# Refining a nanobody against an SRPBCC domain protein

## The starting design

The target is an SRPBCC domain-containing protein from Gemmatimonas, possibly a single domain of it.

Target sequence: MELSRIVHAPASAVFRMVNDPTKRDWAPERLYRITSALPPRFARLAFPDGSQAAIAIVRQGNTRTAVSVEHTMLPESVDADVLRRRWNDALAALSEALDSDWG

Starting nanobody: QVQLQESGGGLVQAGGSLRLSCAASGSLSSDAVMGWYRQAPGKQREFVAISNDKRAVYAGSVKGRFTISRDNAKNTVYLQMNSLEPEDTAVYYCNVIGDYGRYWGQGTQVTVSA

Co-folded model of the target and the binder:
Amino acid sequence: MELSRIVHAPASAVFRMVNDPTKRDWAPERLYRITSALPPRFARLAFPDGSQAAIAIVRQGNTRTAVSVEHTMLPESVDADVLRRRWNDALAALSEALDSDWG
Amino acid sequence: QVQLQESGGGLVQAGGSLRLSCAASGSLSSDAVMGWYRQAPGKQREFVAISNDKRAVYAGSVKGRFTISRDNAKNTVYLQMNSLEPEDTAVYYCNVIGDYGRYWGQGTQVTVSA
Repeated sequence: MELSRIVHAPASAVFRMVNDPTKRDWAPERLYRITSALPPRFARLAFPDGSQAAIAIVRQGNTRTAVSVEHTMLPESVDADVLRRRWNDALAALSEALDSDWG
Repeated sequence: QVQLQESGGGLVQAGGSLRLSCAASGSLSSDAVMGWYRQAPGKQREFVAISNDKRAVYAGSVKGRFTISRDNAKNTVYLQMNSLEPEDTAVYYCNVIGDYGRYWGQGTQVTVSA
């Protein structure tokens, strides 16, 4: 599954939200582990079902960031189109959470 | 406006080695990310290896066999691929995450024969 979306926040804020273990309600599955990262541009996440996501965080402007997700090693029980919709909703929620942080 | 020039792909027998190169046009910051993804026929593009100027990260399937390196003065990233297996057969894409963009090369074919 792959998806790219604009998030209305600085790239560093996006990376901080992805990396913060206390701020994972935005995610399609909050129980993920960061297996590796190259801050602020890249992170890899491991999920309980054995799947993995590569997250690229690309500055588009001071308050505009393109977030690209490549989610691989999906179990047979996971529908990639359903997962894509969950990621779309998750990145929209991430954008709203950071946008509402009026700071 | 970053352009990527890949080279080094080809046909090799199992157990063999190849070295891929990717030169990026323009100036990149030290925290720019450069690396490689690959796509086998009928499969999703997958992460292979990626680095900045301080550290490198590898997919589990290539760790210990592949080595990423970079020459920041030349904006060039290399992938040394050793102990190649038929499962490594794919188009290898250079990827750069700079200050204001994510860029992909045109891809270079790597074919590993049994």

All structures and outcomes here are computed predictions, untested by experiment. Residues are numbered sequentially along each chain, not by an antibody scheme.

The nanobody lies across the target's strands. The target's Arg41 is surrounded by the binder's Ser29, Asp31 and Val33 from CDR1, and Ile97, Gly98 and Asp99 from CDR3. Farther along CDR3, Tyr100 meets target Arg59 and Gln60, and Arg102 pairs with target Glu70. CDR2 and framework Phe47 cover the target's hydrophobic Leu38 and Phe42, while framework Gln44 and Arg45 reach the target's N-terminus.

Each design mutates the running best and is compared with it. Mutations are always in the binder.

## CDR3 and CDR1 around the target's Arg41

Ile97Asp lowers predicted affinity sharply. The isoleucine rests against target Arg41 and Ala56, whereas the aspartate design has no reliable pose. An acid near an arginine may look attractive, but this spot probably needs nonpolar packing, and burying a charge is costly.

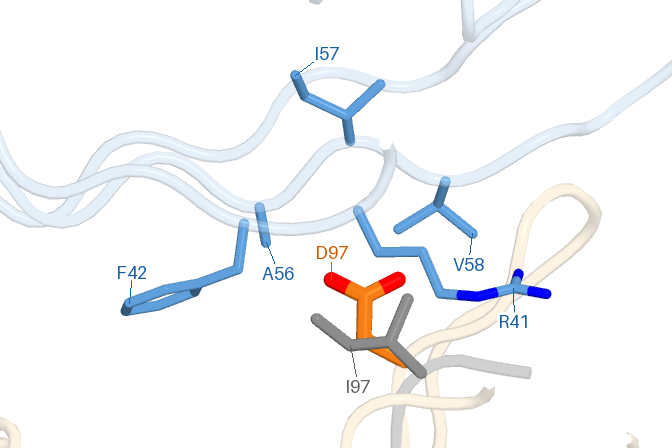
Ile97Asp overlaid on the earlier design's pose near target Arg41, Phe42 and Ala56, with the old side chain gray, the new one orange and target residues blue. Here and below, any dashes link polar atoms that lie close in one sampled model; the description keeps to bonds found in a majority of the models.

With Asp99Glu, predicted affinity falls. The aspartate forms a salt bridge with target Arg41, but the longer glutamate pairs with target Arg59 instead, and binder Tyr100 loses its packing on Gln60. Keeping the charge does not guarantee keeping the partner.

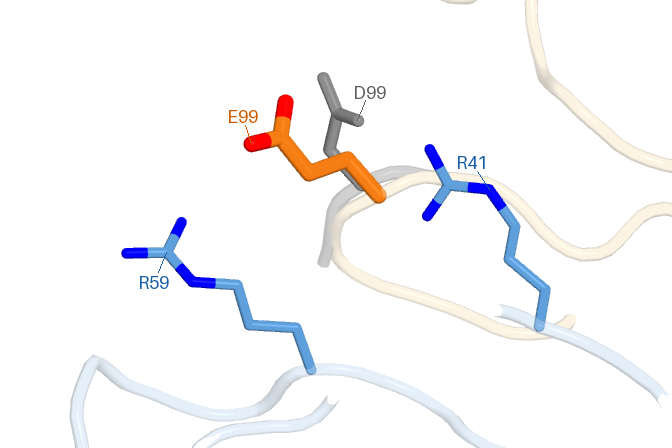
Asp99Glu with target Arg41 and Arg59.

Val33Trp brings a steep fall in predicted affinity. Valine fits against target Leu38 and Arg41, and with tryptophan the complex can no longer be placed confidently. The indole is probably too large for the space.

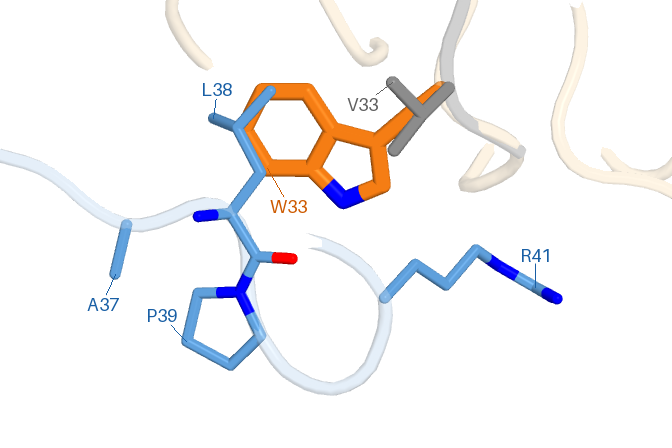
Val33Trp overlaid on the earlier design's pose, beside target Leu38 and Arg41.

Combining Arg55Lys, Tyr58Ile, Asp99Tyr and Tyr100His lowers predicted affinity. Before mutation, binder Arg55 lies on target Leu38, Tyr58 grazes target Arg44, and Asp99 and Tyr100 engage target Arg41 and Arg59. No dependable pose emerges afterward. Losing the acid at 99 could matter, but the four effects cannot be separated.

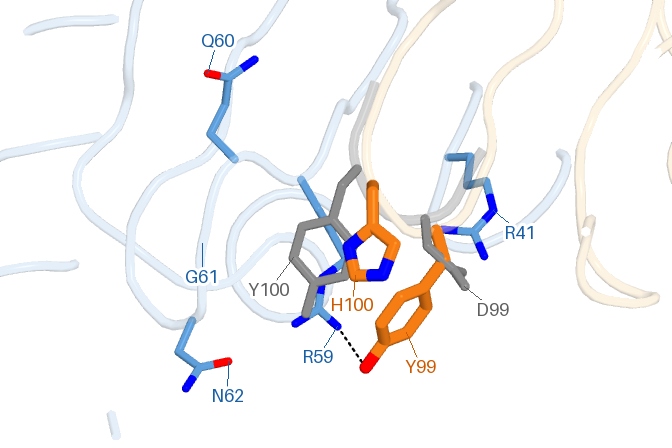
Tyr100His and Asp99Tyr near target Arg41, Arg59 and Gln60.

Predicted affinity rises greatly with Val33Ala. Alanine still touches target Arg41 but gives up close packing on Leu38. Binder Val57 and Ile97 both gain contact with target Phe42, while Arg102 leaves target Val58. A smaller side chain seems to let the surrounding hydrophobic surfaces settle together, which also fits the tryptophan result. This design becomes the running best.

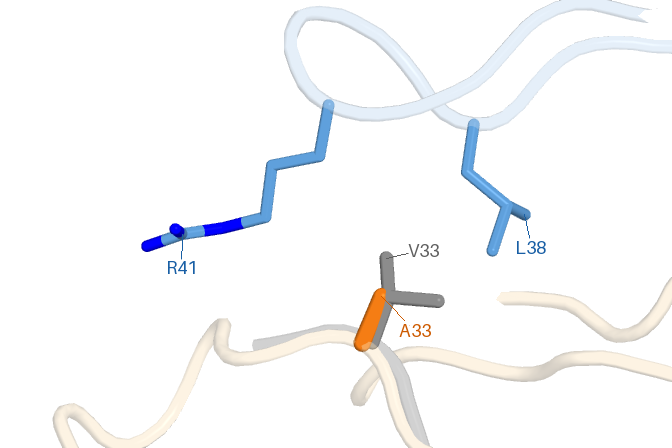
Val33Ala with target Leu38 and Arg41.

Gly98Ala raises predicted affinity further and is carried forward. The glycine's backbone hydrogen bond to target Arg41 disappears, as does the salt bridge from binder Arg45 to target Glu2, and the alanine only brushes target Arg41 and Val58. These contacts do not explain the gain, though alanine may help by limiting the loop's flexibility.

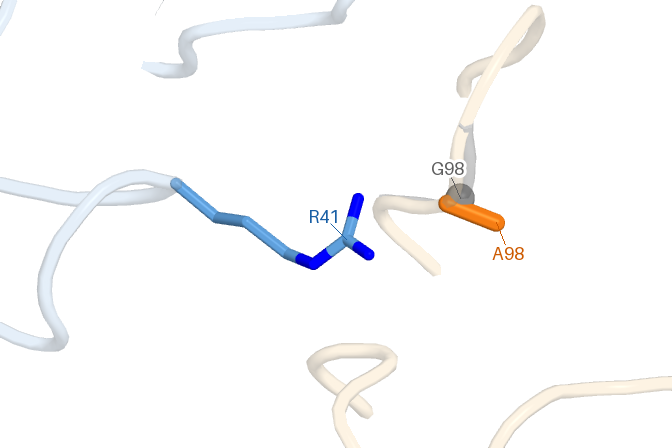
Gly98Ala beside target Arg41.

Together, Asp31Glu, Ala33Gln, Gly101Lys and Arg102Asp cut predicted affinity severely, leaving no trustworthy pose. The set lengthens an acid paired with target Arg41, enlarges position 33, and adds a lysine near target Val58 and Gln60. It also puts an acid where Arg102 paired with target Glu70. Crowding and charge repulsion are both plausible causes.

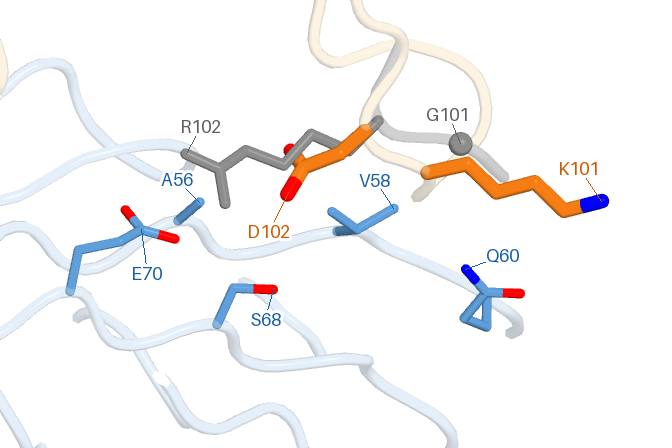
Arg102Asp and Gly101Lys overlaid on the earlier design's pose, near target Ala56, Val58, Gln60 and Glu70.

## The CDR3 tip and the CDR2 edge

Tyr100Asp causes a large drop in predicted affinity. In the running best, the tyrosine packs on target Gln60 and makes hydrogen bonds with target Arg59, including one between backbones. Aspartate hardly reaches Arg59, and the neighboring Asp99 loses its own salt bridge to that residue. New salt bridges from binder Arg45 to target Glu2 and Glu70 do not compensate. The aromatic residue may hold this part of the loop in place.

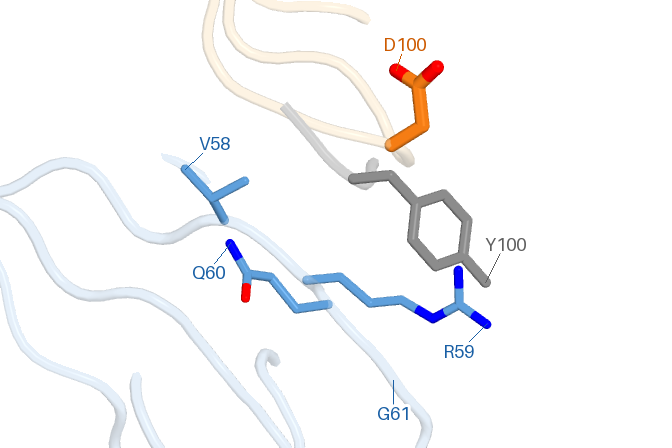
Tyr100Asp near target Val58, Arg59 and Gln60.

A design with Arg55Gly, Val57Phe, Tyr100Asp and Arg102Lys also has far lower predicted affinity. Binder Phe57 covers target Ser36, Ala37 and Leu38 but lacks the valine's contact with Phe42. Gly55 scarcely touches target Leu38, Lys102 makes no salt bridge with Glu70, and Asp100 loses the bonds to Arg59. Since Tyr100Asp is so costly alone, this says little about the other three mutations.

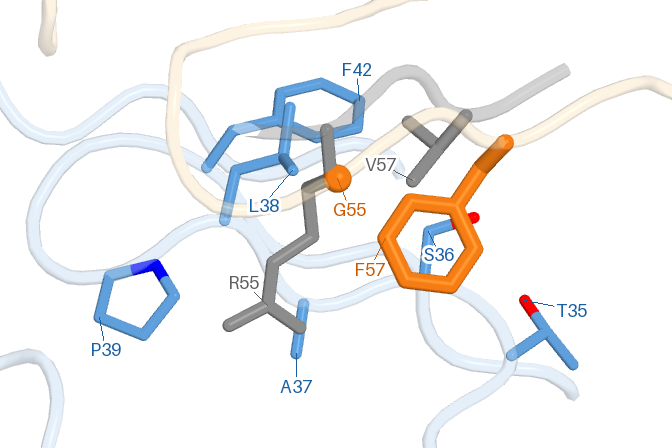
Val57Phe and Arg55Gly beside target Ser36, Ala37, Leu38 and Phe42.

Arg55Lys alone leaves predicted affinity essentially unchanged. Lysine packs on target Leu38 as arginine does and adds a hydrogen bond to the backbone of target Ala37. Either long, basic side chain appears to serve here, and the running best keeps its arginine.

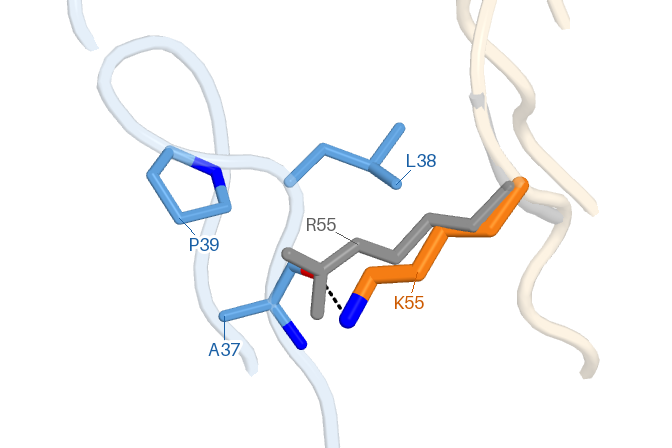
Arg55Lys with target Ala37 and Leu38.

Predicted affinity falls steeply when Arg55Lys is joined by Val57Asp, Ala98Asp and Asp99Glu. Lys55 behaves as before. Asp57 bonds to target Ser36 and Arg44 but abandons Leu38 and Phe42, and Asp98 makes a backbone hydrogen bond to target Arg41. Glu99 loses both of the aspartate's salt bridges, and binder Tyr100 loses its hydrogen bonds with Arg59. The new polar contacts seem a poor exchange, though no single mutation can be blamed.

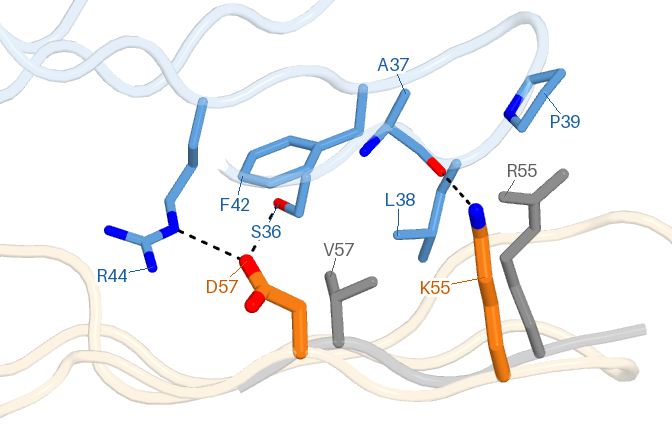
Val57Asp and Arg55Lys near target Ser36, Ala37, Leu38, Phe42 and Arg44.

## Contacts near the target's Arg41 and Arg59

Asp31Trp reduces predicted affinity. Tryptophan keeps the backbone hydrogen bond to target Arg41 but cannot form the aspartate's salt bridge. Framework Tyr37 and Arg45 gain contacts with target Glu70 and Glu2, respectively, yet the lost charge pair seems to matter more.

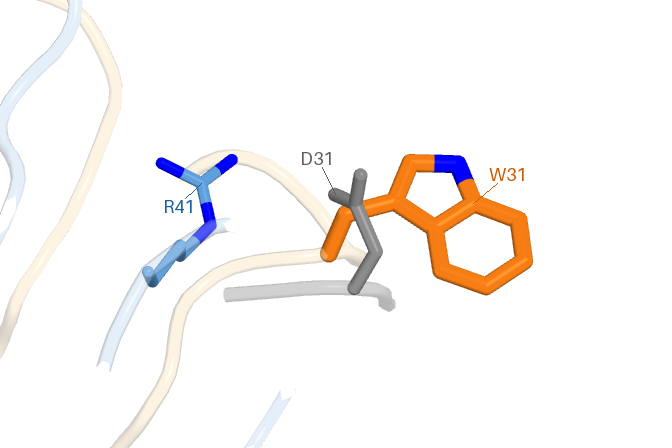
Asp31Trp beside target Arg41.

The combination of Arg55Lys, Val57Thr, Asp99Glu and Tyr100Asp sends predicted affinity far down. Lys55 again bonds to target Ala37. Thr57 hydrogen-bonds to target Ser36 but loses the packing on Leu38 and Phe42, while Glu99 and Asp100 make only glancing contacts around Arg59. Both CDR3 mutations are unfavorable individually, so the threonine's contribution remains unclear.

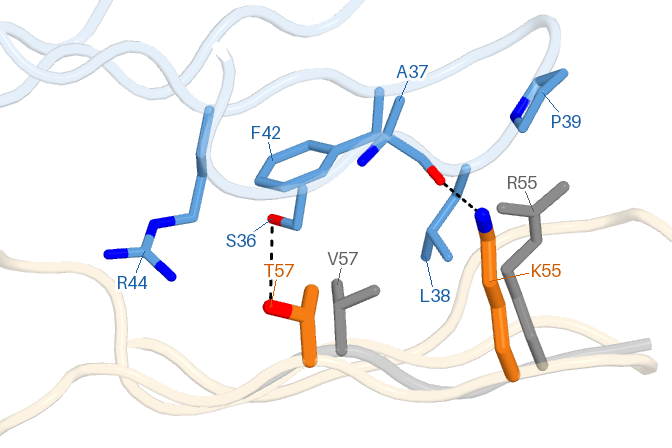
Val57Thr and Arg55Lys near target Ser36, Ala37, Leu38 and Phe42.

Under Tyr100Ser, predicted affinity falls. Serine makes no lasting contact with the target, and binder Asp99 again loses its hold on target Arg59. A small neutral residue thus shares the aspartate's problem, suggesting that the tyrosine's bulk supports its neighbor as well as its own contacts.

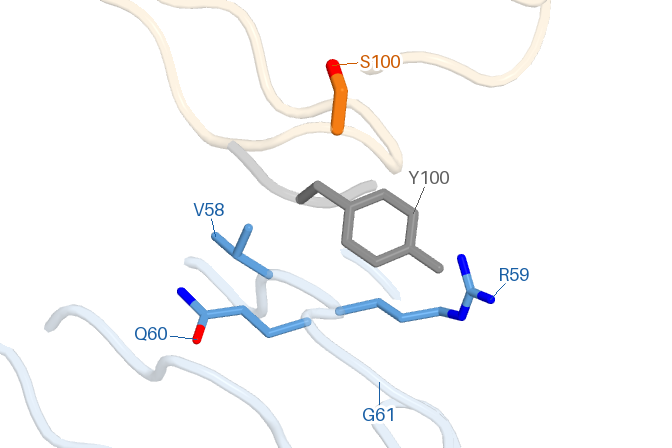
Tyr100Ser near target Val58, Arg59 and Gln60.

Ile97Tyr lowers predicted affinity by a wide margin. The isoleucine now nestles among target Arg41, Phe42 and Ala56, and the tyrosine design yields no convincing pose. Taken with the aspartate result, this suggests a site selective for both shape and nonpolar character.

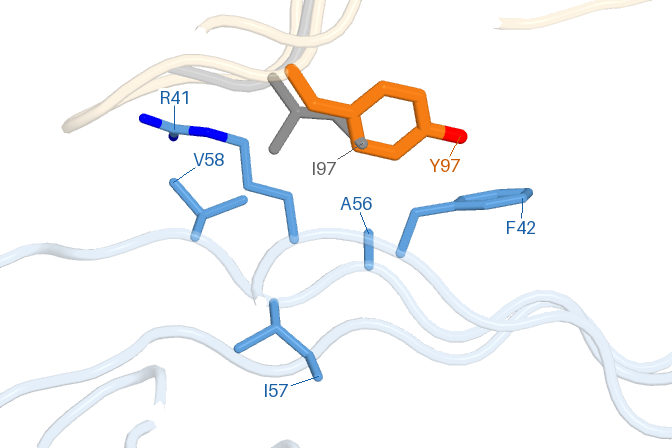
Ile97Tyr overlaid on the earlier design's pose, among target Arg41, Phe42 and Ala56.

Asp99Glu, now in the design carrying Ala33 and Ala98, again lowers predicted affinity. Aspartate bridges both target Arg41 and Arg59, while glutamate keeps only Arg59 and takes over the backbone hydrogen bond that Tyr100 made with it. Binder Asn52 also loses contact with target Leu38. The shorter acid appears better placed to serve both arginines.

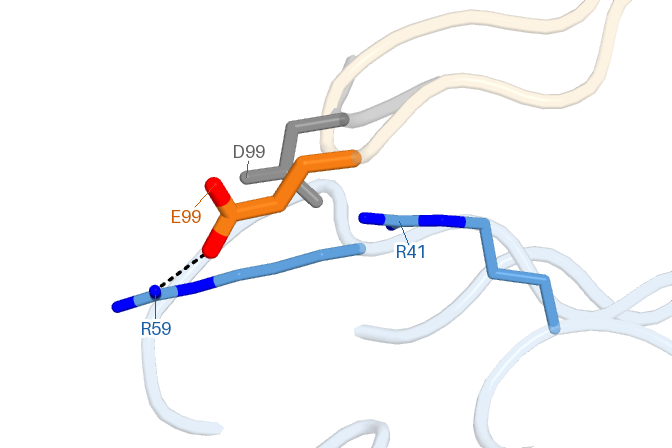
Asp99Glu with target Arg41 and Arg59.

## CDR2 and the base of CDR3

With Arg55Lys, Val57Tyr, Ala59Val and Arg102Gln, predicted affinity rises, and this design becomes the running best. Binder Tyr57 gives up the valine's contact with target Phe42, but spreads over target Ser36, Ala37 and Leu38 and hydrogen-bonds to the Ala37 backbone. Lys55 only skims that stretch, and binder Val59, like the alanine before it, just reaches target Arg44.

Gln102 loses the packing on target Ala56 and the salt bridge to Glu70, which pairs with binder Arg45 instead. Framework Tyr37 loses its hydrogen bond to Glu70, and Gln44 lets go of target Met1. The tyrosine at 57 is a plausible source of the gain, but it is never tested alone.

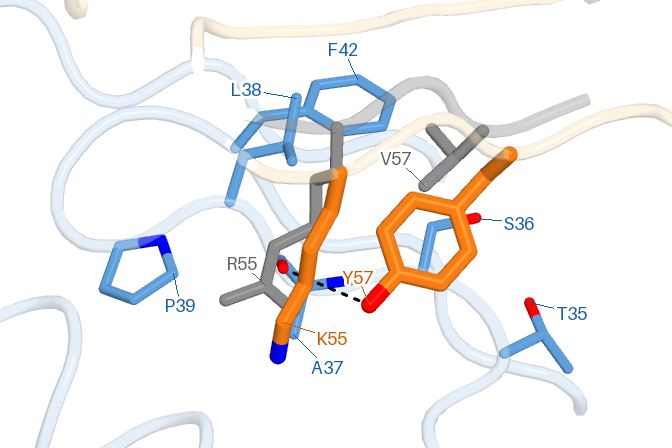
Val57Tyr and Arg55Lys beside target Ser36, Ala37, Leu38 and Phe42.

## The whole interface

The best design overall carries Val33Ala, Arg55Lys, Val57Tyr, Ala59Val, Gly98Ala and Arg102Gln. Its predicted affinity is far above that of the starting nanobody, and its interface is modelled with confidence.

Final sequence: QVQLQESGGGLVQAGGSLRLSCAASGSLSSDAAMGWYRQAPGKQREFVAISNDKKAYYVGSVKGRFTISRDNAKNTVYLQMNSLEPEDTAVYYCNVIADYGQYWGQGTQVTVSA

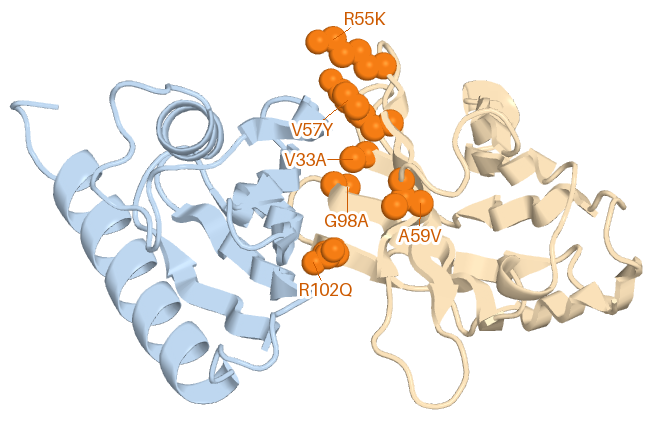
The final complex, with the target pale blue, the binder pale orange and side chains that differ from the start as orange spheres.

The predictions favor a binder that engages the target's Arg41 and Arg59 with short acids. Binder Asp31 pairs with Arg41, supported by Ser29, and Asp99 reaches both arginines. Tyrosine at 100 is preferred to aspartate or serine, apparently because it holds the loop against target Arg59 and Gln60.

They also favor close nonpolar packing around target Leu38, Phe42 and Ala56. This comes from binder Ile97, Phe47 and Ile50, with a small alanine at 33. Alanine is preferred to glycine at 98. Tyrosine at 57 suits the stretch from target Ser36 to Leu38, although the evidence comes from a combined design. Position 55 accepts arginine or lysine, and Arg102 can be given up in a design where Arg45 pairs with target Glu70.

The changes the predictions argue against are bulk at binder position 33, an acid or a large ring at 97, loss of the acid at 31, a longer acid at 99, and a small polar residue at 100.